Target, a PCRF domain-containing protein from Myxococcia: MSLSDLNQRVTNAITLAEGLPKDSPRAWAAFREVSKLEEEIASLTSPQDLEGEIARLGAVASALSAKEPLRALRLGEQYVAHGLAADVAAKLQSLLDSAEQQVDALLEHEPTVEPARFTLTAV

Starting nanobody, with both chains numbered sequentially: QVQLVESGGGLVRTGGSLRLSCAASGSIFSRYPTKWYRQAPGLQREWIATITSDGSTDYASSVEGRFTGSRENEETVYLYLNNLEPEDTAVYYCEVDPWYIDFSYWGQGTQVTVSS

Predicted starting complex, target first:
């Protein structure tokens, strides 16, 4: 898919997501699509250009809006290695911090049942 | 590093006109709203116009009817300043605000000076 086609698709996806009720399953799915399209744009653009910076931030931010904090962490850690400008890198770190908070909140809300005295830990 | 570039400012007489430009690489202005602000000496930065990704426009009451924003293409937005008054003297800035990111890009600004 060309960069021009991706830009048209992401524009349509953002418009759709903006028009949906917040925190609805349709909004989450719409932001997931935004995140996927921004990831593709990021792969075709330089992290030193405005378009590439926004695509990388957008991929991570949209993953958070889609309630996919693990995907946000995966993308954000990949993009840290791309050598972003200082203010963009700082925003990216803020998004990573938010993603970690979402993961921590999920772990706090998971039932601490005793499934045969067995607990999985991600250490 | 500044990745939005304003231009088109200058010195103009009262009643004159200027066209300001905001330029960026990529398909930024078709994807995100562009806002124009101005900051007069000693004052807070004031919102004056929004051009949405679909081309719709909205203006502050202080400039409505005199200023017109438009998107020229995916890399350039204009702000037409007409019937300028000395009170319009300010540095004019464009901003790109992809709202779902909560991160704003700003230009360096372009000076507009309106002489009486």
């Amino acid at each position: 898919m060309s960069l021009s086609d991706l830009n048209q698709r992401v524009t349509n996806a953002i418009t759709l997501a903006e028009g949906l009720p917040k925190d609805s399953p349709r909004a989450w799915a719409a932001f997931r699509e935004v995140s996927k399209l921004e990831e593709e744009i990021a792969s075709l653009t330089s992290p030193q250009d405005l378009e590439g910076e926004i695509a990388r931030l957008g991929a991570v931010a949209s993953a958070l809006s889609a309630k996919e904090p693990l995907r946000a962490l995966r993308l954000g850690e990949q993009y840290v290695a791309h050598g972003l400008a200082a203010d963009v890198a700082a925003k990216l770190q803020s998004l990573l911090d938010s993603a970690e908070q979402q993961v921590d909140a999920l772990l706090e809300h998971e039932p601490t049942v005793e499934p045969a005295r067995f607990t999985l830990t991600a250490v | 590093q500044v990745q939005l570039v304003e231009s088109g400012g200058g010195l103009v007489r009262t009643g004159g006109s200027l066209r300001l430009s905001c330029a960026a690489s990529g398909s930024i202005f078709s994807r995100y709203p562009t806002k124009w602000y101005r900051q007069a000496p000693g004052l807070q930065r004031e919102w004056i116009a929004t051009i949405t990704s679909d081309g719709s426009t909205d203006y502050a009451s202080s400039v409505e009817g005199r200023f017109t924003g438009s998107r020229e293409n995916e890399e350039t937005v204009y702000l037409y300043l007409n019937n300028l008054e000395p009170e319009d003297t300010a540095v004019y800035y464009c901003e790109v605000d992809p709202w779902y990111i909560d991160f704003s890009y700003w230009g360096q600004g372009t000076q507009v000076t309106v002489s009486s």

Every structure and effect described here was computed, and none was measured.

## Mutant 1: positions 31 and 102

The nanobody's Arg31 (CDR1) was changed to Gly and Asp102 (CDR3) to Asn. The arginine had lain against target Val10 and formed a salt bridge with Glu38, while the backbone of Asp102 hydrogen-bonded to target Lys91.

Predicted affinity fell, so the starting design remained the incumbent. Gly31 made a backbone hydrogen bond to target Thr11, and Asn102 only grazed Lys91. Removing two charges that complemented the target probably outweighed the new backbone bonds.

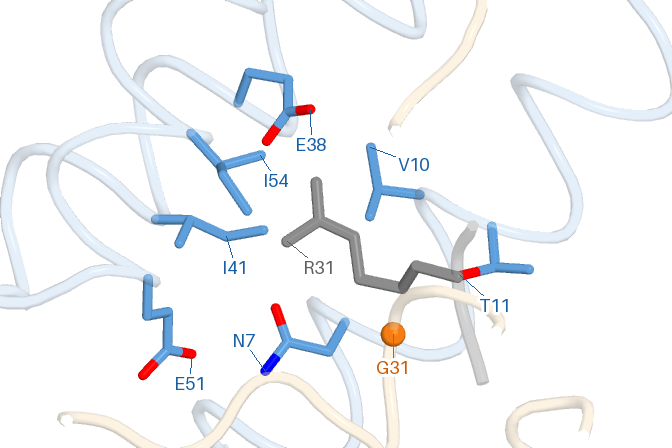
Arg31 to Gly near target Val10, Thr11 and Glu38, with the old side chain gray, the new one orange and target residues blue. Each close-up shows one of several predicted models, with close polar atoms joined by dashes; some don't hold up in repeat predictions, and the text doesn't count them.

## Mutant 2: positions 31 and 103

Arg31, the partner of target Glu38, became Asp, and Phe103 in CDR3 became Asn. The phenylalanine had nestled among target Leu57, Asp87, Val88 and Lys91.

Predicted affinity was far lower. The binder could not be placed reliably, so no new contacts can be described. An acid facing Glu38 and the loss of a large hydrophobic ring are both plausible causes.

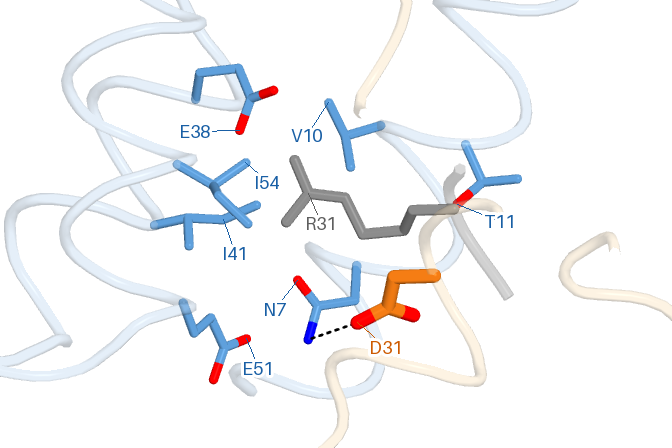
Arg31 to Asp, with target Val10 and Glu38.

## Mutant 3: positions 28 and 29

Both mutations lay in CDR1: Ile28 to Val and Phe29 to Leu. Ile28 had rested on target Leu50 and Glu51, whereas Phe29 had no consistent contact.

Predicted affinity rose, and this mutant became the incumbent. Val28 touched target Leu50 and Ile54, and Leu29 stayed off the interface. The shorter side chain may suit that hydrophobic pair, though an indirect effect of Leu29 on the loop is also possible.

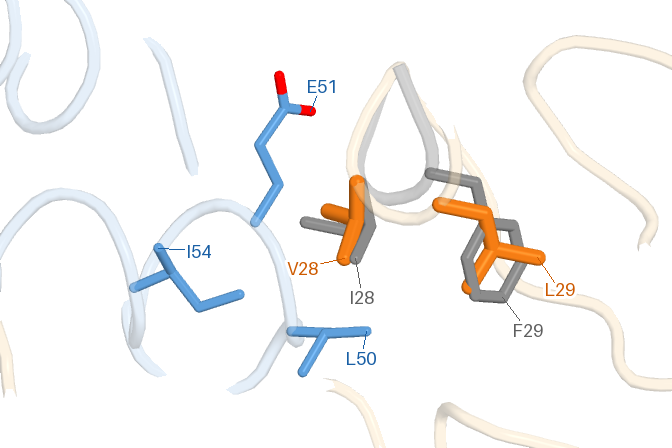
Ile28 to Val and Phe29 to Leu, with target Leu50, Glu51 and Ile54.

## Mutant 4: positions 27 and 101

Ser27 in CDR1, which had just brushed target Asn7, became Asp, and Ile101 in CDR3 became Leu. The isoleucine had covered target Leu57 and Gly58, its backbone bonded to Lys91.

The mutant had lower predicted affinity than the incumbent. Asp27 hydrogen-bonded to Asn7 but sat close to target Glu51, where it was probably repelled. Leu101 no longer reached Gly58, and the neighboring Asp102 lost its bond to Lys91.

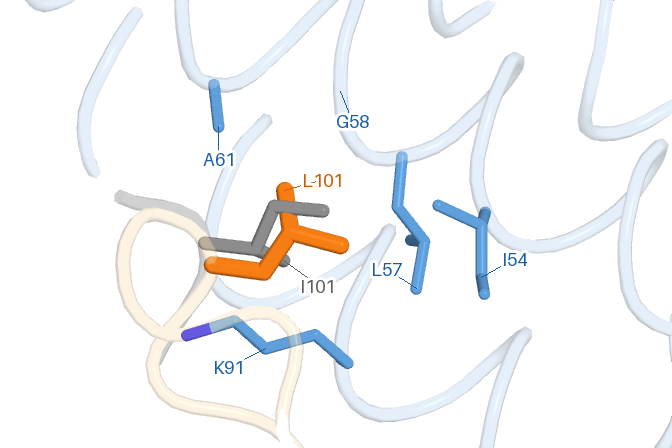
Ile101 to Leu, with target Leu57, Gly58 and Lys91.

## Mutant 5: positions 28 and 99

Val28, on target Leu50 and Ile54, was changed to Leu, and Trp99 in CDR3 to Tyr. The tryptophan had spanned target Ile14, Glu18 and Phe31.

Predicted affinity fell sharply. Leu28 kept the same partners, while Tyr99 held Ile14 and Glu18 but missed Phe31. Nearby contacts shifted, including the loss of the Asp102 bond to target Lys91. The smaller ring may support CDR3 less well, although the contacts do not explain so large a drop.

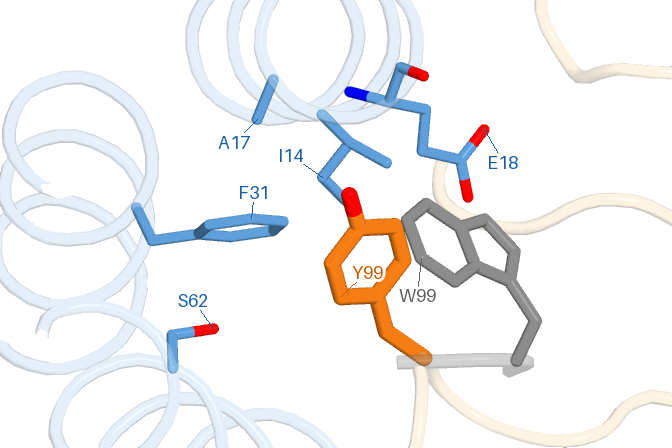
Trp99 to Tyr, with target Ile14, Glu18 and Phe31.

## Mutant 6: positions 99 and 100

Trp99 to Tyr was paired with Tyr100 to Phe. Beside the tryptophan's patch of target Ile14, Glu18 and Phe31, Tyr100 had contacted Ile14 and Gly58 and hydrogen-bonded to Glu38.

The result was lower predicted affinity. Both new rings merely skimmed Glu18, and the binder's Tyr32 picked up Ile14 and the Glu38 bond. With less ring surface at 99 and no hydroxyl at 100, the tip of CDR3 apparently lost its hold.

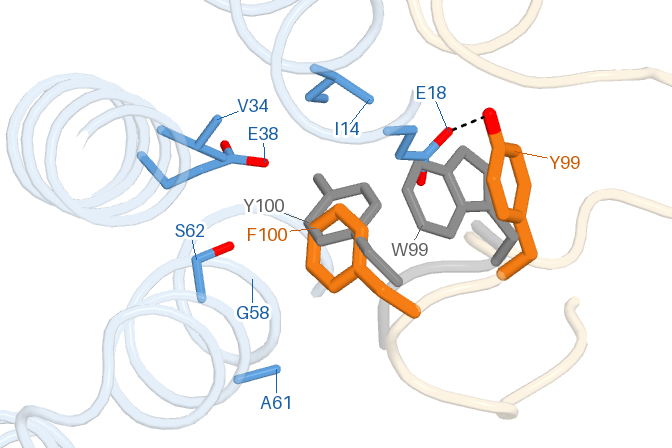
Trp99 to Tyr and Tyr100 to Phe, with target Ile14, Glu18 and Glu38.

## Mutant 7: positions 31 and 103

Arg31 and Phe103 each became Tyr. In the incumbent's model, Arg31 touched only target Val10, and Phe103 sat among Leu57, Asp87, Val88 and Lys91.

Predicted affinity went down. Tyr31 lay against target Asn7 and Gln8, while Tyr103 kept most of its packing and hydrogen-bonded to Asp87. Since that ring seemed well accommodated, losing the positive charge at 31 is the likelier cause.

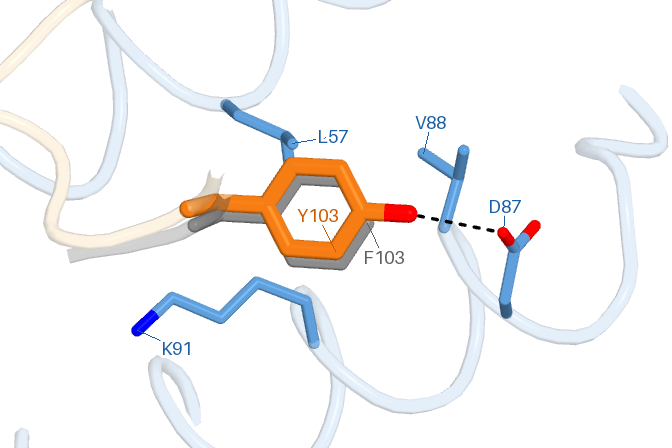
Phe103 to Tyr, with target Leu57, Asp87, Val88 and Lys91.

## Mutant 8: positions 28 and 32

Val28 was changed to Tyr and Tyr32, also in CDR1, to His. Both had leaned on target Ile54, and the valine on Leu50 as well.

This pair gave lower predicted affinity. Tyr28 traded Leu50 for target Glu51, and His32 made only glancing contact with Ile14 and Ile54. A smaller, more polar ring at 32 probably covers this hydrophobic surface poorly.

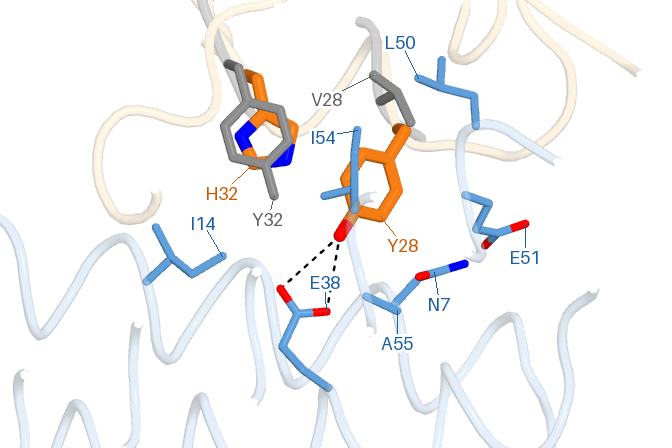
Val28 to Tyr and Tyr32 to His, with target Ile14, Leu50, Glu51 and Ile54.

## Mutant 9: positions 102 and 105

Asp102, bonded through its backbone to target Lys91, became Asn, and Tyr105 in CDR3 became Arg. The tyrosine had lain across target Leu50, Glu53 and Ile54, hydrogen-bonding to Glu53.

Predicted affinity was much lower. Arg105 formed salt bridges with target Glu53 and Asp87 but left Ile54. Asn102 hardly reached Lys91, and Tyr100 lost its bond to target Glu38. Surface ion pairs, which compete with water, may be poor compensation for aromatic packing.

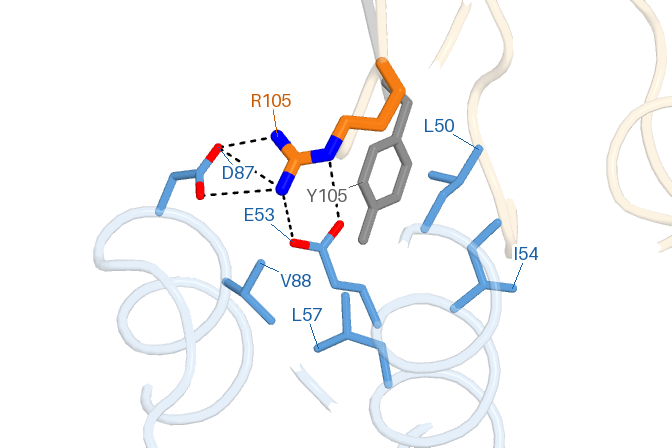
Tyr105 to Arg, with target Leu50, Glu53, Ile54 and Asp87.

## Mutant 10: positions 32 and 98

Tyr32 was changed to Phe and Pro98 in CDR3 to Val. Tyr32 had rested on target Ile54, and the proline had no regular partner.

Predicted affinity rose substantially, making this the new incumbent. Phe32 stayed on Ile54 and Val98 joined it, although Trp99 lost target Phe31 and Ile101 lost Gly58. A more complete nonpolar cover over Ile54 is the likely reason, but the share of each mutation is unknown.

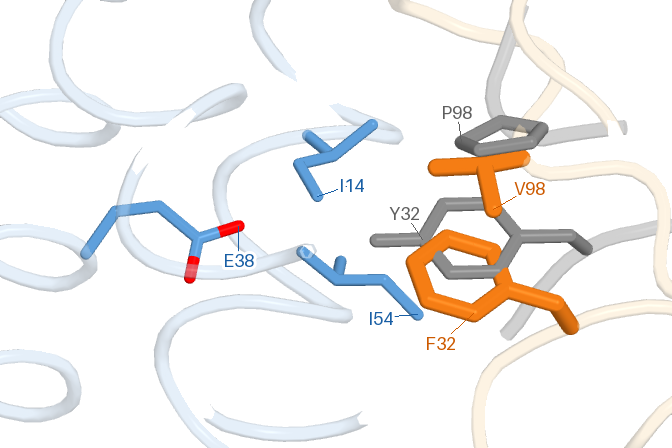
Tyr32 to Phe and Pro98 to Val, with target Ile14, Glu38 and Ile54.

## Mutant 11: positions 100 and 102

Tyr100 became Arg and Asp102 became Glu. The tyrosine had contacted target Ile14, Glu18 and Gly58 and hydrogen-bonded to Glu38. Asp102 by now only brushed Lys91.

Predicted affinity fell steeply. Arg100 made a salt bridge with Glu38 but kept only Ile14 of its packing partners, and Trp99 slipped off Ile14. Glu102 remained marginal. Again, an ion pair seemed unable to replace a ring.

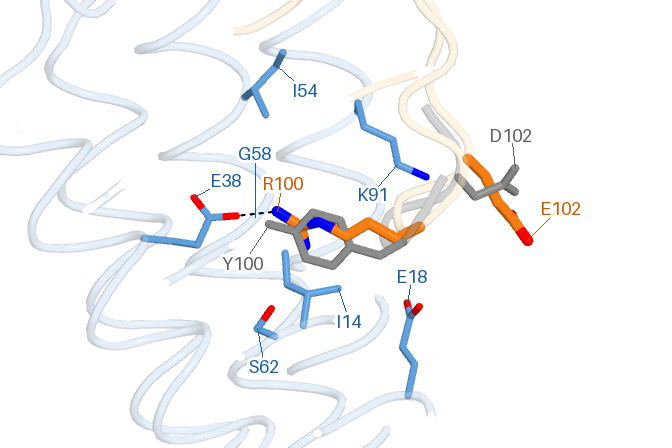
Tyr100 to Arg and Asp102 to Glu, with target Ile14, Glu38 and Lys91.

## Mutant 12: positions 31 and 98

Arg31 was changed to Val and Val98 to Ser. In the incumbent, the arginine touched target Asn7 and paired with Glu38, while Val98 sat on Ile54.

Predicted affinity was far lower. Val31 kept Asn7 but could form no salt bridge, Ser98 scarcely met Ile54, and Tyr105 lost its bond to target Glu53. The missing charge and the thinner hydrophobic cover could each have contributed.

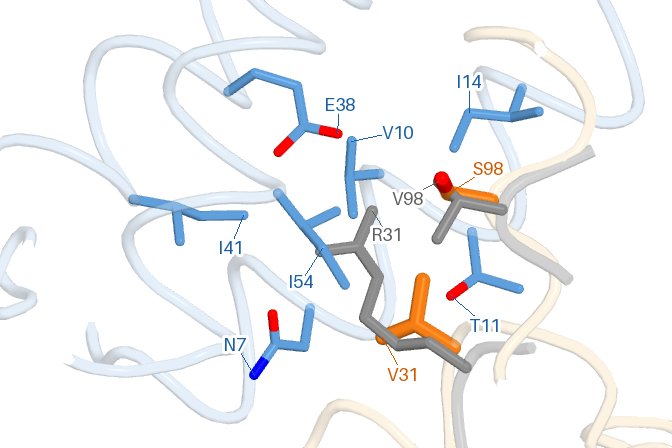
Arg31 to Val and Val98 to Ser, with target Asn7, Glu38 and Ile54.

## Mutant 13: positions 31 and 98

Here Arg31 became Gln and Val98 became Met, replacing the partners of target Asn7 and Glu38 and of Ile54, respectively.

There was a large fall in predicted affinity. Gln31 lay on target Thr11 and Ile14 with no salt bridge. Met98 still reached Ile54, and the rings at 99 and 100 gained contacts. The lost charge is a suspect, and flexible methionine may also fit less well than compact valine.

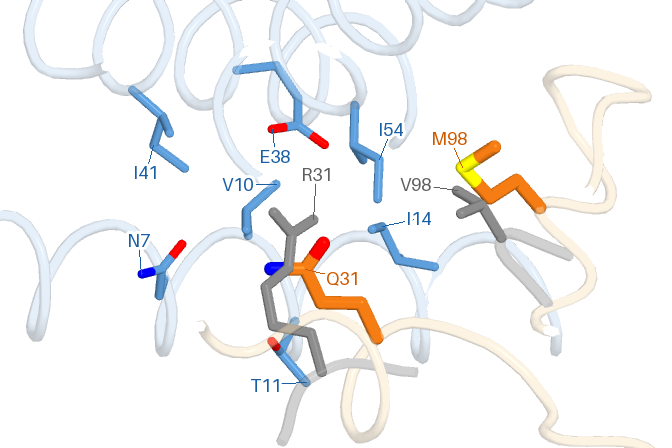
Arg31 to Gln and Val98 to Met, with target Thr11, Ile14, Glu38 and Ile54.

## Mutant 14: positions 101 and 102

Ile101 was changed to Thr and Asp102 to Glu. Ile101 had contacted target Leu57 and Ala61, with a backbone bond to Lys91, which Asp102 only grazed.

Predicted affinity fell a long way. Both new residues kept those contacts, and only the bond from Ser27 to target Asn7 disappeared. The contacts say little about this drop, though a polar threonine against hydrophobic residues may be costly.

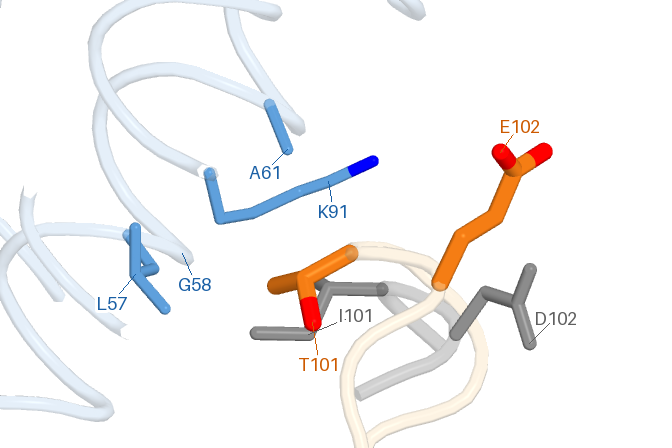
Ile101 to Thr and Asp102 to Glu, with target Leu57, Ala61 and Lys91.

## Mutant 15: positions 26 and 100

Gly26 in CDR1, at the fringe of target Glu51, became Tyr, and Tyr100 became Phe. Tyr100 had bonded to target Glu38 and touched Ile14, Glu18 and Gly58.

Predicted affinity came out much lower. Tyr26 found no stable partner, and Ser27 switched from target Asn7 to Glu51. Phe100 kept Ile14 and Gly58 but lost Glu18 and the Glu38 bond. The hydroxyl probably matters, though replacing glycine may also have strained CDR1.

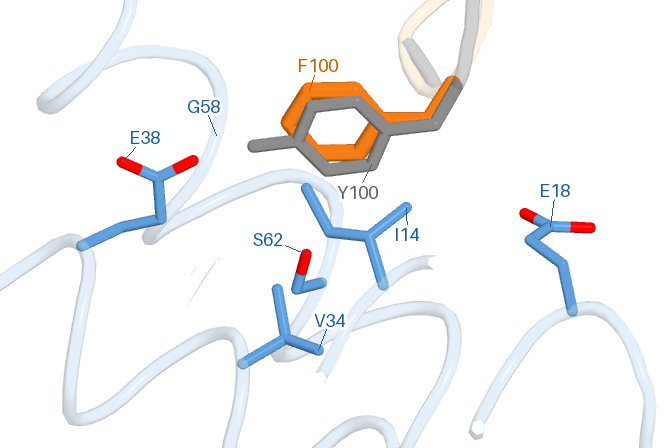
Tyr100 to Phe, with target Ile14, Glu18, Glu38 and Gly58.

## Mutant 16: positions 103 and 105

Phe103 was changed to Tyr and Tyr105 to Phe. Phe103 had sat among target Leu57, Asp87, Val88 and Lys91, and Tyr105 on Leu50 and Ile54 with a bond to Glu53.

Predicted affinity was essentially unchanged, and the incumbent stayed. Tyr103 hydrogen-bonded to the side chain and backbone of Asp87, while Phe105 gave up the Glu53 bond but packed against Glu53 and Val88. Either the rings matter more than the hydroxyls, or the two effects canceled.

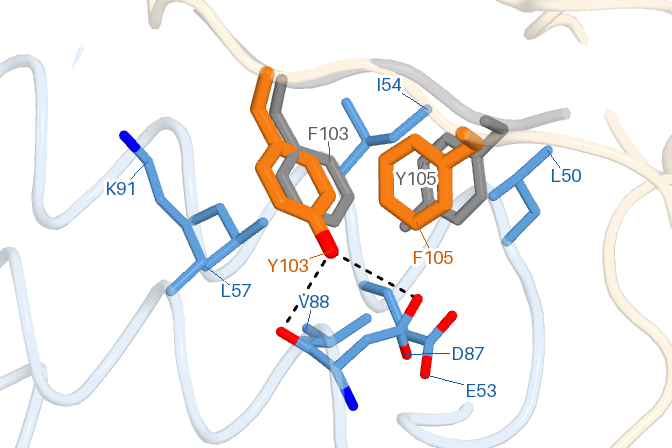
Phe103 to Tyr and Tyr105 to Phe, with target Glu53, Ile54, Asp87 and Val88.

## Mutant 17: positions 31 and 32

Arg31, engaged with target Asn7 and Glu38, became Trp, and Phe32, on Ile54, reverted to Tyr.

Predicted affinity fell. Trp31 spread over target Asn7, Gln8 and Thr11 without a salt bridge, and Tyr32 kept Ile54. Extra surface at 31 seemingly did not make up for the charge, although the restored hydroxyl may share the blame.

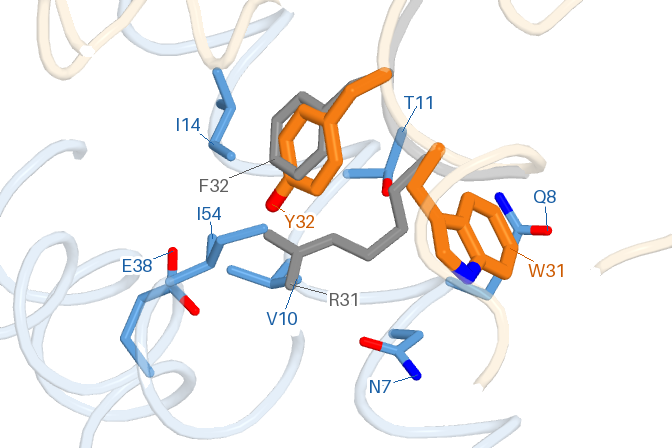
Arg31 to Trp and Phe32 to Tyr, with target Asn7, Thr11, Glu38 and Ile54.

## Mutant 18: positions 99 and 101

Trp99, on target Ile14 and Glu18, was changed to Tyr, and Ile101 to Gln. The isoleucine had touched target Leu57 and Ala61, its backbone bonded to Lys91.

Predicted affinity was lower. Tyr99 kept both partners. Gln101 hydrogen-bonded to the backbone of target Ile54 but lost Ala61 and Lys91, and Arg31 and Tyr105 lost their links to target Glu38 and Glu53. The polar side chain may have shifted the binder's seating.

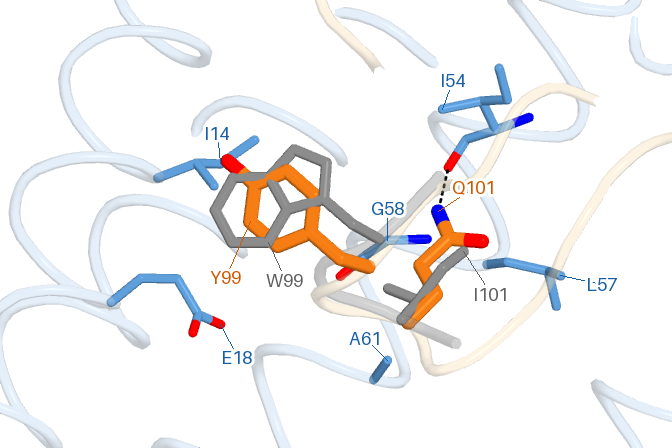
Ile101 to Gln and Trp99 to Tyr, with target Ile14, Glu18, Ile54 and Leu57.

## What the predictions favor

The best design was mutant 10, carrying Ile28 to Val, Phe29 to Leu, Tyr32 to Phe and Pro98 to Val. Its predicted affinity was far higher than that of the start, and its interface was modelled with confidence.

Its sequence: QVQLVESGGGLVRTGGSLRLSCAASGSVLSRFPTKWYRQAPGLQREWIATITSDGSTDYASSVEGRFTGSRENEETVYLYLNNLEPEDTAVYYCEVDVWYIDFSYWGQGTQVTVSS

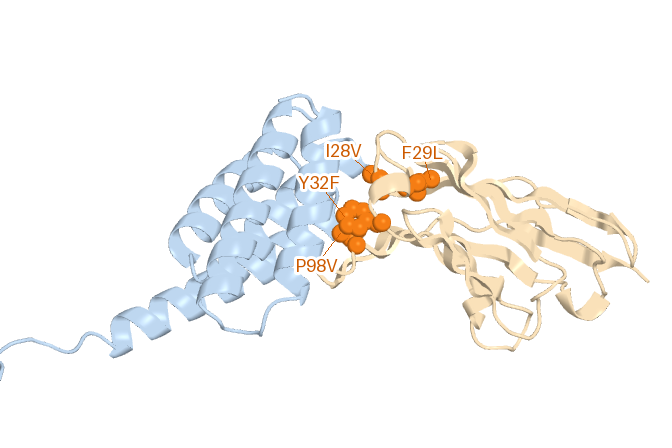
The whole final complex, with the target pale blue, the binder pale orange and side chains that differ from the start as orange spheres.

The predictions favored a hydrophobic cover over the target's helices, centered on Ile54 and supplied by the binder's Val28, Phe32, Val98 and Tyr105. Around it, they favored Trp99 on target Ile14 and Glu18, Ile101 on Leu57 and Ala61, and an aromatic ring at 103 near Leu57 and Lys91. Exchanging the Phe and Tyr at 103 and 105 was tolerated.

The main polar anchor appeared to be target Glu38, met by Arg31 and the hydroxyl of Tyr100. Every mutant that replaced either had lower predicted affinity, as did every one that replaced Asp102, near target Lys91. Because mutations always came in pairs, these single-position preferences remain inferences.

The predictions argued against acids near target Glu38 or Glu51, polar side chains at binder positions 98 and 101, a smaller ring at 99, and trading an aromatic at 100 or 105 for a salt bridge.